Choosing side chains for a mixed-charge patch on LptA

The target was LptA, the periplasmic protein that helps carry lipopolysaccharide toward the outer membrane, here from an Alphaproteobacteria bacterium. The binder was an antibody Fv, one heavy-chain and one light-chain variable domain.

The site poses an awkward chemical problem. Acidic target residues (Asp47, Asp52, Glu112, Glu141) sit among basic ones (Arg76, Arg93, Lys157), with nonpolar or aromatic surface (Leu56, Ile97, Trp113, Val115) in between. A charge that suits one spot may be repelled a short distance away, so each binder position has to be judged against its own neighbors. Structures and binding outcomes alike were computed, not measured, and experiments might disagree.

Target sequence: MGLRLCRLLLFVLFTTYQGAWAQNAAPGLGAQHDSSQPIEITADTLDVSQTDQTALFSGKVVATQGDMRLGSDNLRVHYRNEEAEAEKAAISRLDAIGNVTVSSPTEMAQGEWGVYDVDSGQITLGGNVVLTRGENVLRGEQLVIDLESGQSRITSKKDGGGRVKGLFVPSKKQTR

Starting antibody, heavy chain then light chain: VH: EVQLVESGGVLVKPGGSLKLSCAASGFSIRIDSMSWVRQTPEKRLEWVATIDPNGGEKYYTDDVKGRFTVSRDNARNNLFLQMSHLRSEDTGIYYCSRHRYVSGFDFWGRGTTLTVSS VL: DIQMTQSPTSLSVSVGETVTITCRISENVKGLLAWYQQKEGKSPQLLVYAADLLADGVPSRFSGSGSGTQYSLKINSLQSEDFGNYYCQHNSYYPTTFGGGTKVEIK

Predicted structure:
Amino acid sequence: MGLRLCRLLLFVLFTTYQGAWAQNAAPGLGAQHDSSQPIEITADTLDVSQTDQTALFSGKVVATQGDMRLGSDNLRVHYRNEEAEAEKAAISRLDAIGNVTVSSPTEMAQGEWGVYDVDSGQITLGGNVVLTRGENVLRGEQLVIDLESGQSRITSKKDGGGRVKGLFVPSKKQTR
Amino acid sequence: EVQLVESGGVLVKPGGSLKLSCAASGFSIRIDSMSWVRQTPEKRLEWVATIDPNGGEKYYTDDVKGRFTVSRDNARNNLFLQMSHLRSEDTGIYYCSRHRYVSGFDFWGRGTTLTVSS
Amino acid sequence: DIQMTQSPTSLSVSVGETVTITCRISENVKGLLAWYQQKEGKSPQLLVYAADLLADGVPSRFSGSGSGTQYSLKINSLQSEDFGNYYCQHNSYYPTTFGGGTKVEIK
């Protein structure tokens, strides 16, 4: 039966190509993210409004949560009165303004503004958005990252009708 | 209780001057940009002016440049709009509002009514 | 200056119907678009910011969508408390401007 040899050869070739892309499709932004980890923030200045329950970090802001890093010129943190909302996380939302970056070990997203909605586990970037993985580049006007599922959606100009521009660099062939 | 309360709106003749005030309570305006937004008798909303947290930058709609000045007193938690050379098209309800870049106008006062009529 | 065209100007609808309001903008506002609700005799209140994010306390029957120059506000299964005026507003640069408004009233 020559069927066994044909199956083995096709399986090896498909596994090699699919394995390279599947292995190089390692988790993007949000995948393996644990939203319960602490958020650490550094900046040049901090202004707090306890009555409004916000903190404004200004100047070369960097926020980290696990392997996820958010950079911006300014970051406003919305936090909760623990007594009134004990079942929710202490931080509800981060608003990032100016030179915004969100990165993981494998991906980086850039935009002019961003929102991390901690309750929903969603990051939205807007304004000349660029999503980069290795040498691959996607460009659009808005990027939504679902941290729970690890899925991302990038859109352009119009709801449901815009054009996204992608540059994809072919993977190197695996060696034997 | 978190409130923005505007005051000072009255009937004024064209060419007149008036200062509107906005008192914030229950929160500090110190770290936020603050804005004046007006609503015409036809129910249109028009942004009027914005002042940054430290008062260094001030922005105005074109119709009011040179006639209106926005200012703030962070220590007393107040926002002001000094108006001069008032015109009939300045008639409306004037709201003060907290103005954030991502959220827009996320908190509004109750409004004060200005009528400019001869 | 950015021109913002909001449509329709008015709607006459019944409780339980689905409403869609659109905002067309002459320039790209980069997703920095907000929607406000104003009930009769009250101040405006923020409903949606950054095109599709709900403000705190806003029911999930409200949703925003869009990008670039075209945005929409949708009200699913409209309730009696939803009647009033709705406004879009861009916040991407000065001058910030509002749409002309949409009156949603009971049929």
């Amino acid at each position: 039966m020559g069927l066994r040899l044909c199956r083995l050869l096709l399986f090896v070739l498909f596994t090699t190509y699919q394995g390279a892309w599947a292995q190089n499709a390692a988790p993007g932004l949000g995948a393996q993210h644990d939203s319960s980890q602490p958020i650490e923030i550094t900046a040049d200045t901090l202004d707090v409004s306890q009555t409004d329950q916000t903190a404004l970090f200004s100047g070369k802001v960097v926020a980290t949560q696990g392997d996820m890093r958010l950079g911006s010129d300014n970051l406003r943190v919305h936090y909760r009165n623990e007594e009134a909302e004990a079942e929710k996380a202490a931080i509800s939302r981060l608003d990032a303004i100016g030179n915004v970056t969100v990165s993981s070990p494998t991906e980086m997203a850039q935009g002019e503004w961003g929102v991390y909605d901690v309750d929903s586990g969603q990051i939205t970037l807007g304004g000349n958005v660029v999503l980069t993985r290795g040498e691959n580049v996607l460009r659009g006007e808005q990027l939504v990252i679902d941290l729970e599922s690890g899925q991302s959606r990038i859109t352009s100009k119009k709801d449901g009708g815009g054009r996204v521009k992608g540059l994809f660099v072919p993977s190197k062939k695996q060696t034997r | 209780e978190v409130q923005l309360v505007e005051s000072g709106g009255v009937l004024v003749k064209p060419g007149g001057s008036l200062k509107l005030s906005c008192a914030a309570s229950g929160f500090s305006i110190r770290i936020d940009s603050m804005s004046w937004v007006r609503q015409t008798p036809e129910k249109r909303l028009e942004w009027v002016a914005t002042i940054d947290p430290n008062g260094g930058e001030k922005y105005y709609t074109d119709d009011v440049k040179g006639r209106f000045t926005v200012s703030r007193d962070n220590a007393r938690n107040n926002l002001f709009l000094q108006m001069s050379h008032l015109r009939s098209e300045d008639t409306g309800i004037y709201y003060c509002s907290r103005h954030r870049y991502v959220s827009g106008f996320d908190f509004w006062g109750r409004g004060t009514t200005l009528t400019v009529s001869s | 200056d950015i021109q913002m065209t909001q449509s329709p100007t008015s709607l006459s609808v019944s409780v339980g119907e689905t409403v869609t309001i659109t905002c067309r903008i002459s320039e790209n506002v980069k997703g920095l678009l907000a929607w406000y609700q104003q009930k009769e005799g009250k101040s405006p209140q923020l409903l949606v910011y950054a095109a599709d994010l709900l403000a705190d306390g806003v029911p999930s029957r409200f949703s925003g969508s869009g990008s670039g120059t075209q945005y929409s506000l949708k009200i699913n299964s409209l309730q009696s408390e939803d009647f009033g005026n709705y406004y879009c507003q861009h916040n991407s640069y000065y001058p910030t401007t509002f749409g002309g408004g949409t009156k949603v009233e009971i049929k």

Antibody residues are numbered sequentially along each chain. The starting antibody was the first reference, and every candidate was compared with the reference of the moment.

1. The sequence containing heavy-chain Arg100 to Gly and light-chain Leu32 to His was predicted to bind the target far more loosely, so the reference stayed. Arg100, in CDR-H3, had formed a salt bridge with target Asp52 and packed on target Arg76, despite the like charge there. Leu32, in CDR-L1, had packed on target Trp113. The mutant interface could not be modelled reliably, but glycine has no side chain to replace the lost charge, which may be part of the reason.

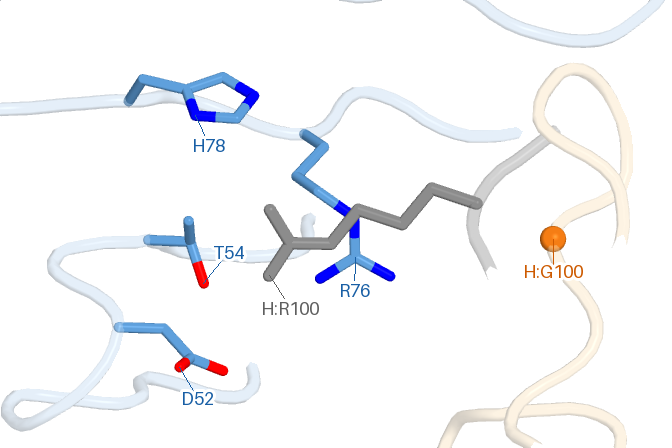
Heavy-chain Arg100 to Gly near target Asp52, Thr54, Arg76 and His78, with the old side chain in gray, the new one in orange and target residues in blue. Throughout, dashed lines are the polar contacts of just the one model drawn; the text goes by what most predictions agree on, which may be fewer bonds.

2. If heavy-chain Arg98 to Thr and light-chain Leu53 to Ile were made together, the binder was expected to bind the target much worse. The reference was kept. Arg98, in CDR-H3, had paired with target Asp52, and Leu53, in CDR-L2, had packed on target Val115. Threonine is uncharged and cannot form that salt bridge, a plausible cause. Leucine to isoleucine is a subtler change of shape, and its share could not be separated.

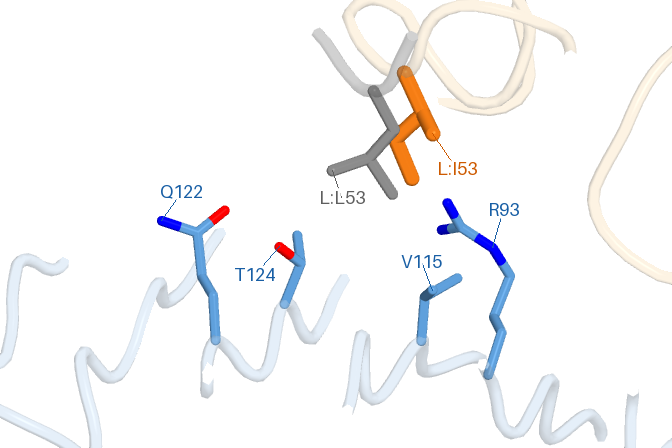
Light-chain Leu53 to Ile, with target Arg93, Val115, Gln122 and Thr124.

3. Logged heavy-chain Ile31 to Pro with light-chain Asn28 to Gln. Predicted affinity for the target: worsened, and the reference stood. Ile31, in CDR-H1, had packed on target Asp47 and Ser49, while Asn28, in CDR-L1, had hydrogen-bonded to target Glu141. Glutamine keeps the amide group but is longer, and proline is more rigid than isoleucine. Without a dependable model of the new contacts, the loss could not be assigned to either.

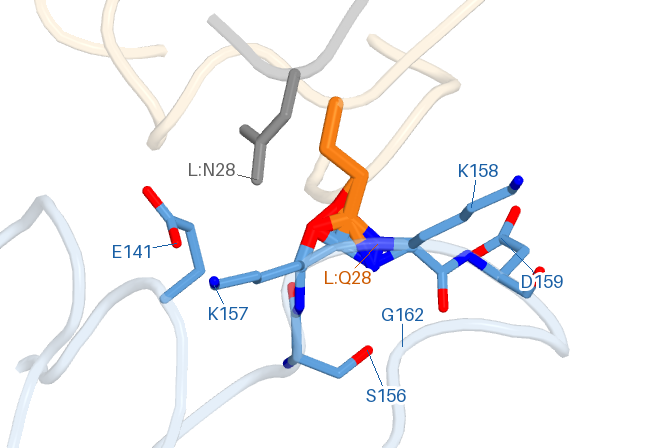
Light-chain Asn28 to Gln, with target Glu141, Ser156, Lys157, Lys158, Asp159 and Gly162.

4. The variant with heavy-chain Arg98 to Gly and light-chain Tyr49 to Asp was predicted to bind the target far less tightly than the reference, which was retained. Arg98 had again supplied a salt bridge to target Asp52. Tyr49, a framework residue beside CDR-L2, had hydrogen-bonded to and packed on target Arg93. Aspartate could in principle attract that arginine, but it is much smaller than tyrosine and has no ring, so lost packing may have contributed. No trustworthy mutant pose was available to check this.

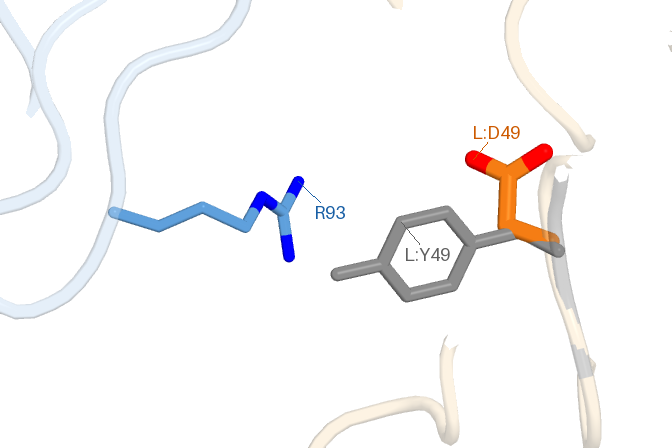
Light-chain Tyr49 to Asp near target Arg93, with the variant laid onto the earlier design's pose.

5. The sequence containing heavy-chain Phe27 to Leu and heavy-chain Arg100 to Ser was predicted to bind the target far more loosely, leaving the reference unchanged. Phe27, in CDR-H1, had only grazed target Thr51 and Asp52, whereas Arg100 had held its salt bridge with Asp52 and its packing on target Arg76. Serine is polar but small and uncharged, so losing the ion pair is a reasonable suspect. The new interface was not modelled with confidence.

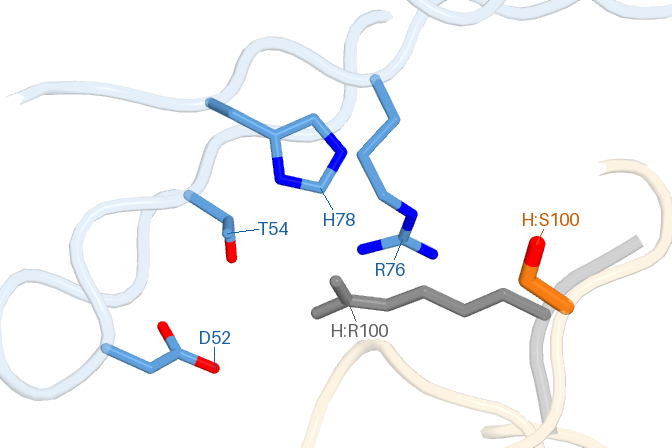
Heavy-chain Arg100 to Ser, with target Asp52, Thr54, Arg76 and His78.

6. If heavy-chain Ser103 to Gln and light-chain Leu32 to Ala were introduced, the binder was expected to bind the target much worse. The reference held. Ser103, in CDR-H3, had hydrogen-bonded to target Arg93, and Leu32 had packed on target Trp113. Alanine is nonpolar like leucine but smaller, so it probably covered less of the tryptophan. The effect of the longer glutamine remained unclear, since its contacts could not be resolved.

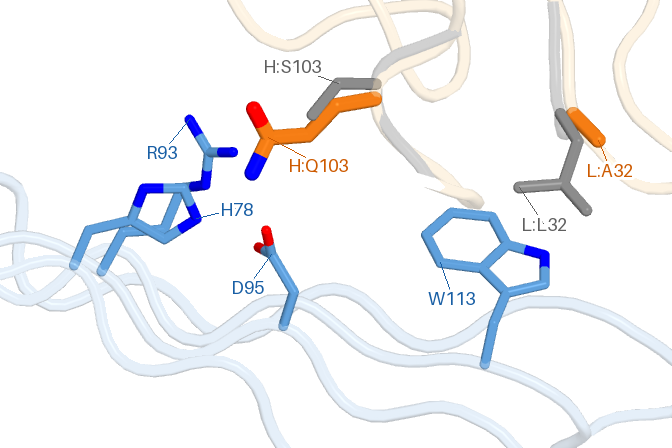
Heavy-chain Ser103 to Gln and light-chain Leu32 to Ala, laid onto the earlier design's pose, with target His78, Arg93, Asp95 and Trp113.

7. Logged heavy-chain Asp52 to Asn with heavy-chain Pro53 to Leu. Predicted affinity for the target: improved, so both mutations were carried forward in a new reference. Both residues sit in CDR-H2, and neither had a lasting contact with the target beforehand. Asn52 still had none. Leu53 came just within reach of target Leu56, a nonpolar match, but so slight a touch hardly accounts for the gain.

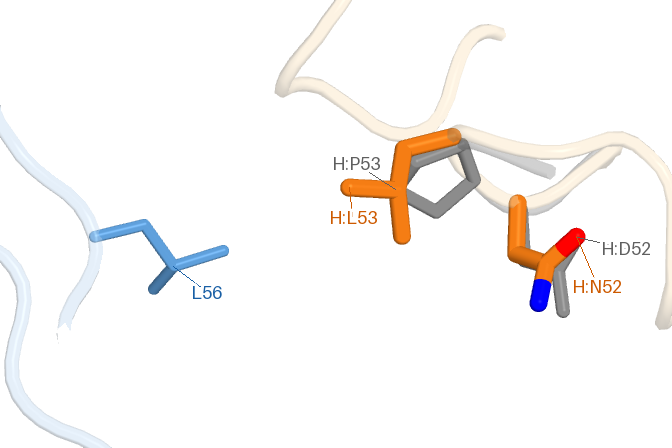
Heavy-chain Asp52 to Asn and Pro53 to Leu, with target Leu56.

8. The variant with light-chain Asp52 to Leu and light-chain Pro95 to Ser was predicted to bind the target far more tightly than the reference. Both mutations were kept, giving another new reference. Asp52, in CDR-L2, had made only marginal contact with target Gln142; Leu52 packed on it. The larger nonpolar side chain probably helped by burying more surface. Residue 95, in CDR-L3, had no stable target contact before or after, so the contacts show no role for the serine.

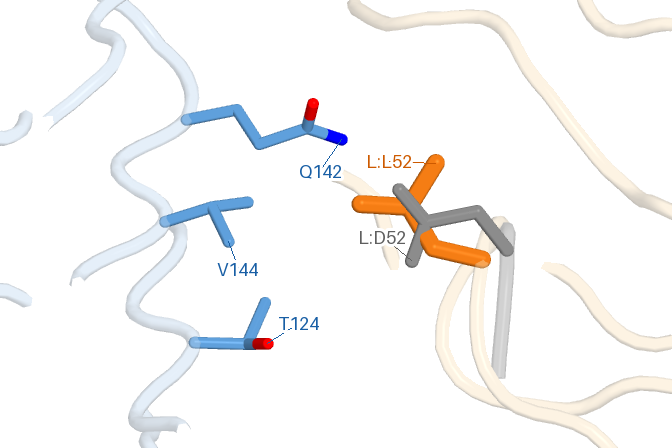
Light-chain Asp52 to Leu, with target Thr124, Gln142 and Val144.

9. The sequence containing light-chain Lys30 to Asp and light-chain Tyr93 to Met was predicted to bind the target more loosely, and the reference remained in place. Lys30, in CDR-L1, had paired with target Glu112, packed on Glu112 and Gly127, and hydrogen-bonded through its backbone to Trp113. Asp30 kept the backbone bond and the Gly127 packing, but now sat close to Glu112 and Glu141. Repulsion between like charges is the likely problem, even though light-chain Gly31 and Gly68 gained backbone hydrogen bonds to Glu141. Residue 93, in CDR-L3, did not engage the target steadily in either version.

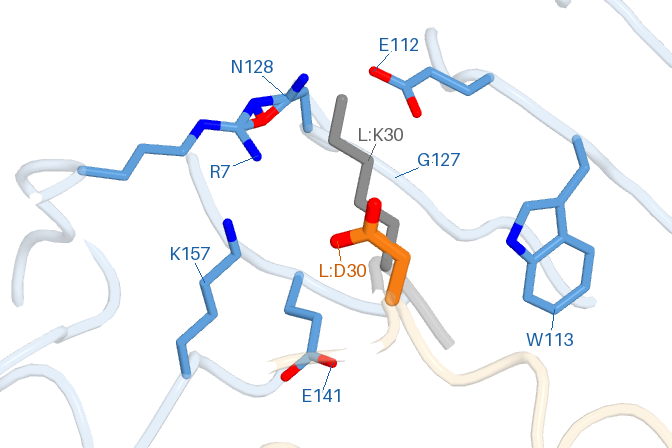
Light-chain Lys30 to Asp, with target Arg7, Glu112, Trp113, Gly127, Asn128, Glu141 and Lys157.

10. If heavy-chain Phe27 to Leu and light-chain Tyr49 to Glu were made, the binder was expected to bind the target about equally well. The reference was not replaced. Leu27 still only brushed the target. Glu49 exchanged tyrosine's hydrogen bond and packing for a salt bridge with target Arg93, a trade of opposite charge for aromatic surface that may have come out nearly even. Elsewhere the model lost the salt bridges from heavy-chain Arg98 and Arg100 to target Asp52, while heavy-chain Ser28 gained a backbone hydrogen bond to Asp52 and heavy-chain Val102 packed on target Val115. The contacts alone do not explain why those losses cost so little.

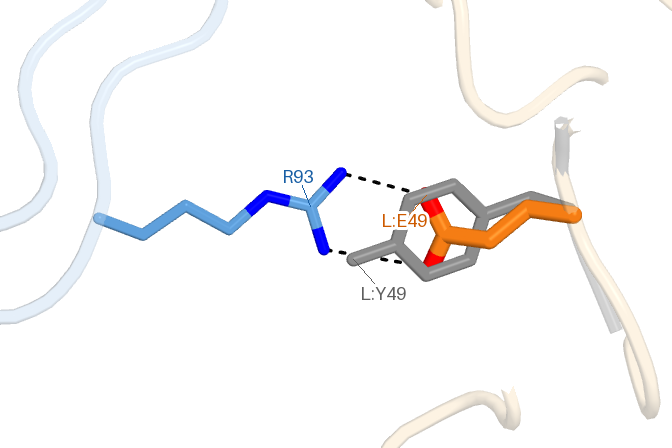
Light-chain Tyr49 to Glu, with target Arg93.

11. Logged heavy-chain Phe27 to Ile with heavy-chain Asp32 to Ser. Predicted affinity for the target: worsened, so the reference stayed. Asp32, in CDR-H1, had formed a salt bridge with target Arg76 while lying near the like-charged target Asp52. Ser32 relieved that clash but merely skimmed both residues. Losing the attraction to Arg76 probably outweighed the relief. Ile27, like Phe27, made only slight contact.

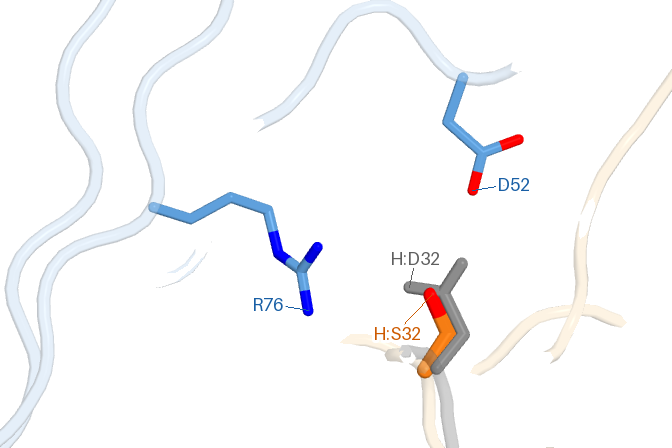
Heavy-chain Asp32 to Ser, with target Asp52 and Arg76.

12. The variant with heavy-chain Asp32 to Lys and light-chain Lys30 to Gly was predicted to bind the target far less tightly than the reference, which was kept. One mutation reversed the charge that had paired with target Arg76; the other removed the side chain that had paired with target Glu112. Losing two favorable charge pairings at once fits the large drop, though the mutant contacts could not be placed reliably, nor the two effects separated.

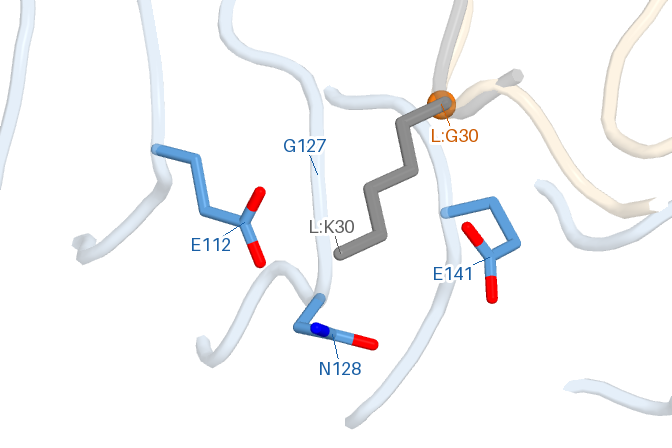
Light-chain Lys30 to Gly, laid onto the earlier design's pose, with target Glu112, Gly127, Asn128 and Glu141.

13. The sequence containing heavy-chain Arg100 to Leu and light-chain Leu52 to Pro was predicted to bind the target far more loosely, and the reference was unchanged. Leu100 still packed on target Arg76 but could not form the salt bridge with target Asp52. Pro52 had little of Leu52's packing on target Gln142. Heavy-chain Val102 gained packing on target Asp95, apparently too little to offset the combined loss of charge pairing and nonpolar cover.

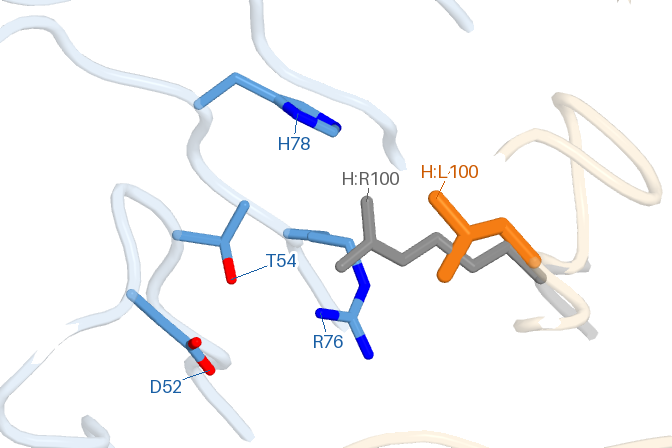
Heavy-chain Arg100 to Leu, with target Asp52, Thr54, Arg76 and His78.

14. If heavy-chain His99 to Gln and heavy-chain Arg100 to Phe were made, the binder was expected to bind the target worse. The reference stood. Residue 99, in CDR-H3, had no firm target contact in either version. Phe100 packed on target Thr54, Arg76 and His78, more than arginine had, but gave up the salt bridge with target Asp52. Arg98 lost its pairing with Asp52 too, although heavy-chain Arg30 gained one. Added aromatic packing seemingly did not make up for the weakened charge network.

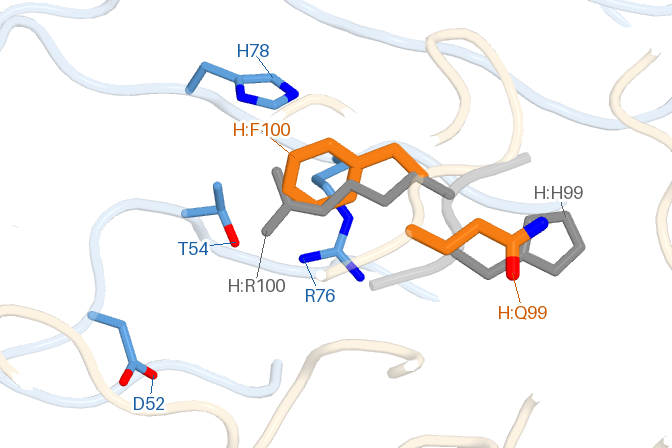
Heavy-chain His99 to Gln and Arg100 to Phe, with target Asp52, Thr54, Arg76 and His78.

15. Logged heavy-chain Tyr101 to Phe with light-chain Tyr93 to Arg. Predicted affinity for the target: maintained, near enough, and the reference was not replaced. Tyr101, in CDR-H3, had packed on target Ile97, and Phe101 did the same. The aromatic ring, not the hydroxyl, probably matters there. Arg93 found no steady partner on the target, as Tyr93 had not.

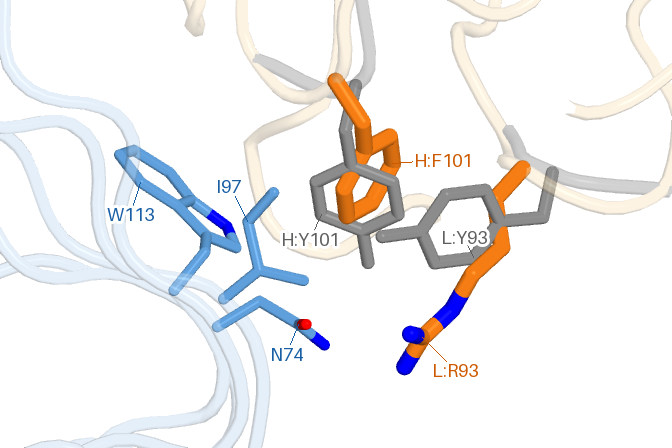
Heavy-chain Tyr101 to Phe and light-chain Tyr93 to Arg, with target Asn74, Ile97 and Trp113.

The best design overall was therefore the reference set by candidate 8. It carried heavy-chain Asp52 to Asn and Pro53 to Leu plus light-chain Asp52 to Leu and Pro95 to Ser, and was predicted to bind far more tightly than the starting antibody.

Final antibody, heavy chain then light chain: VH: EVQLVESGGVLVKPGGSLKLSCAASGFSIRIDSMSWVRQTPEKRLEWVATINLNGGEKYYTDDVKGRFTVSRDNARNNLFLQMSHLRSEDTGIYYCSRHRYVSGFDFWGRGTTLTVSS VL: DIQMTQSPTSLSVSVGETVTITCRISENVKGLLAWYQQKEGKSPQLLVYAALLLADGVPSRFSGSGSGTQYSLKINSLQSEDFGNYYCQHNSYYSTTFGGGTKVEIK

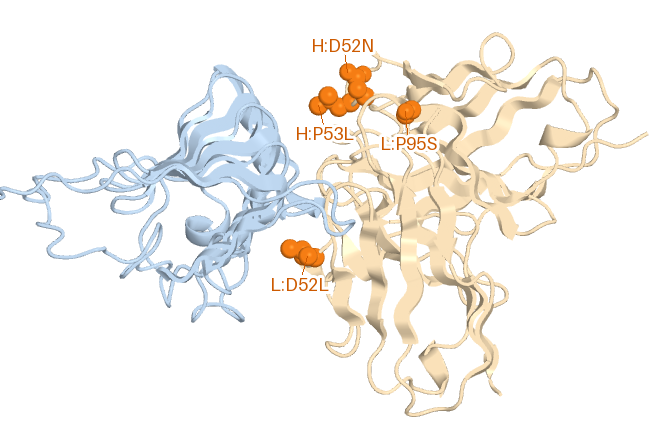
The whole final complex, with the target in pale blue, the binder in pale orange and the side chains that differ from the start as orange spheres.

What this target wants from a binder, as far as the predictions go, is charge matched spot by spot. They favored arginine at heavy-chain 98 and 100, facing target Asp52. Every replacement tried there scored lower, whether small, nonpolar or aromatic, though always alongside a second mutation. Candidate 10 adds a caution, since its modelled salt bridges vanished at little cost. Heavy-chain 32 favored an acid facing target Arg76, and light-chain 30 a base facing target Glu112; an acid at light-chain 30 is best avoided.

Nonpolar bulk was favored at light-chain 32 against target Trp113 and at light-chain 52 over target Gln142, where proline looked like a poor substitute. Heavy-chain 101 appeared to need an aromatic ring against target Ile97. Light-chain 49 tolerated glutamate facing target Arg93, while aspartate was tried only alongside the loss of Arg98, so it remains unsettled. The gain from the CDR-H2 pair is useful but poorly explained, and because mutations arrived in pairs, most of these lessons deserve testing one change at a time.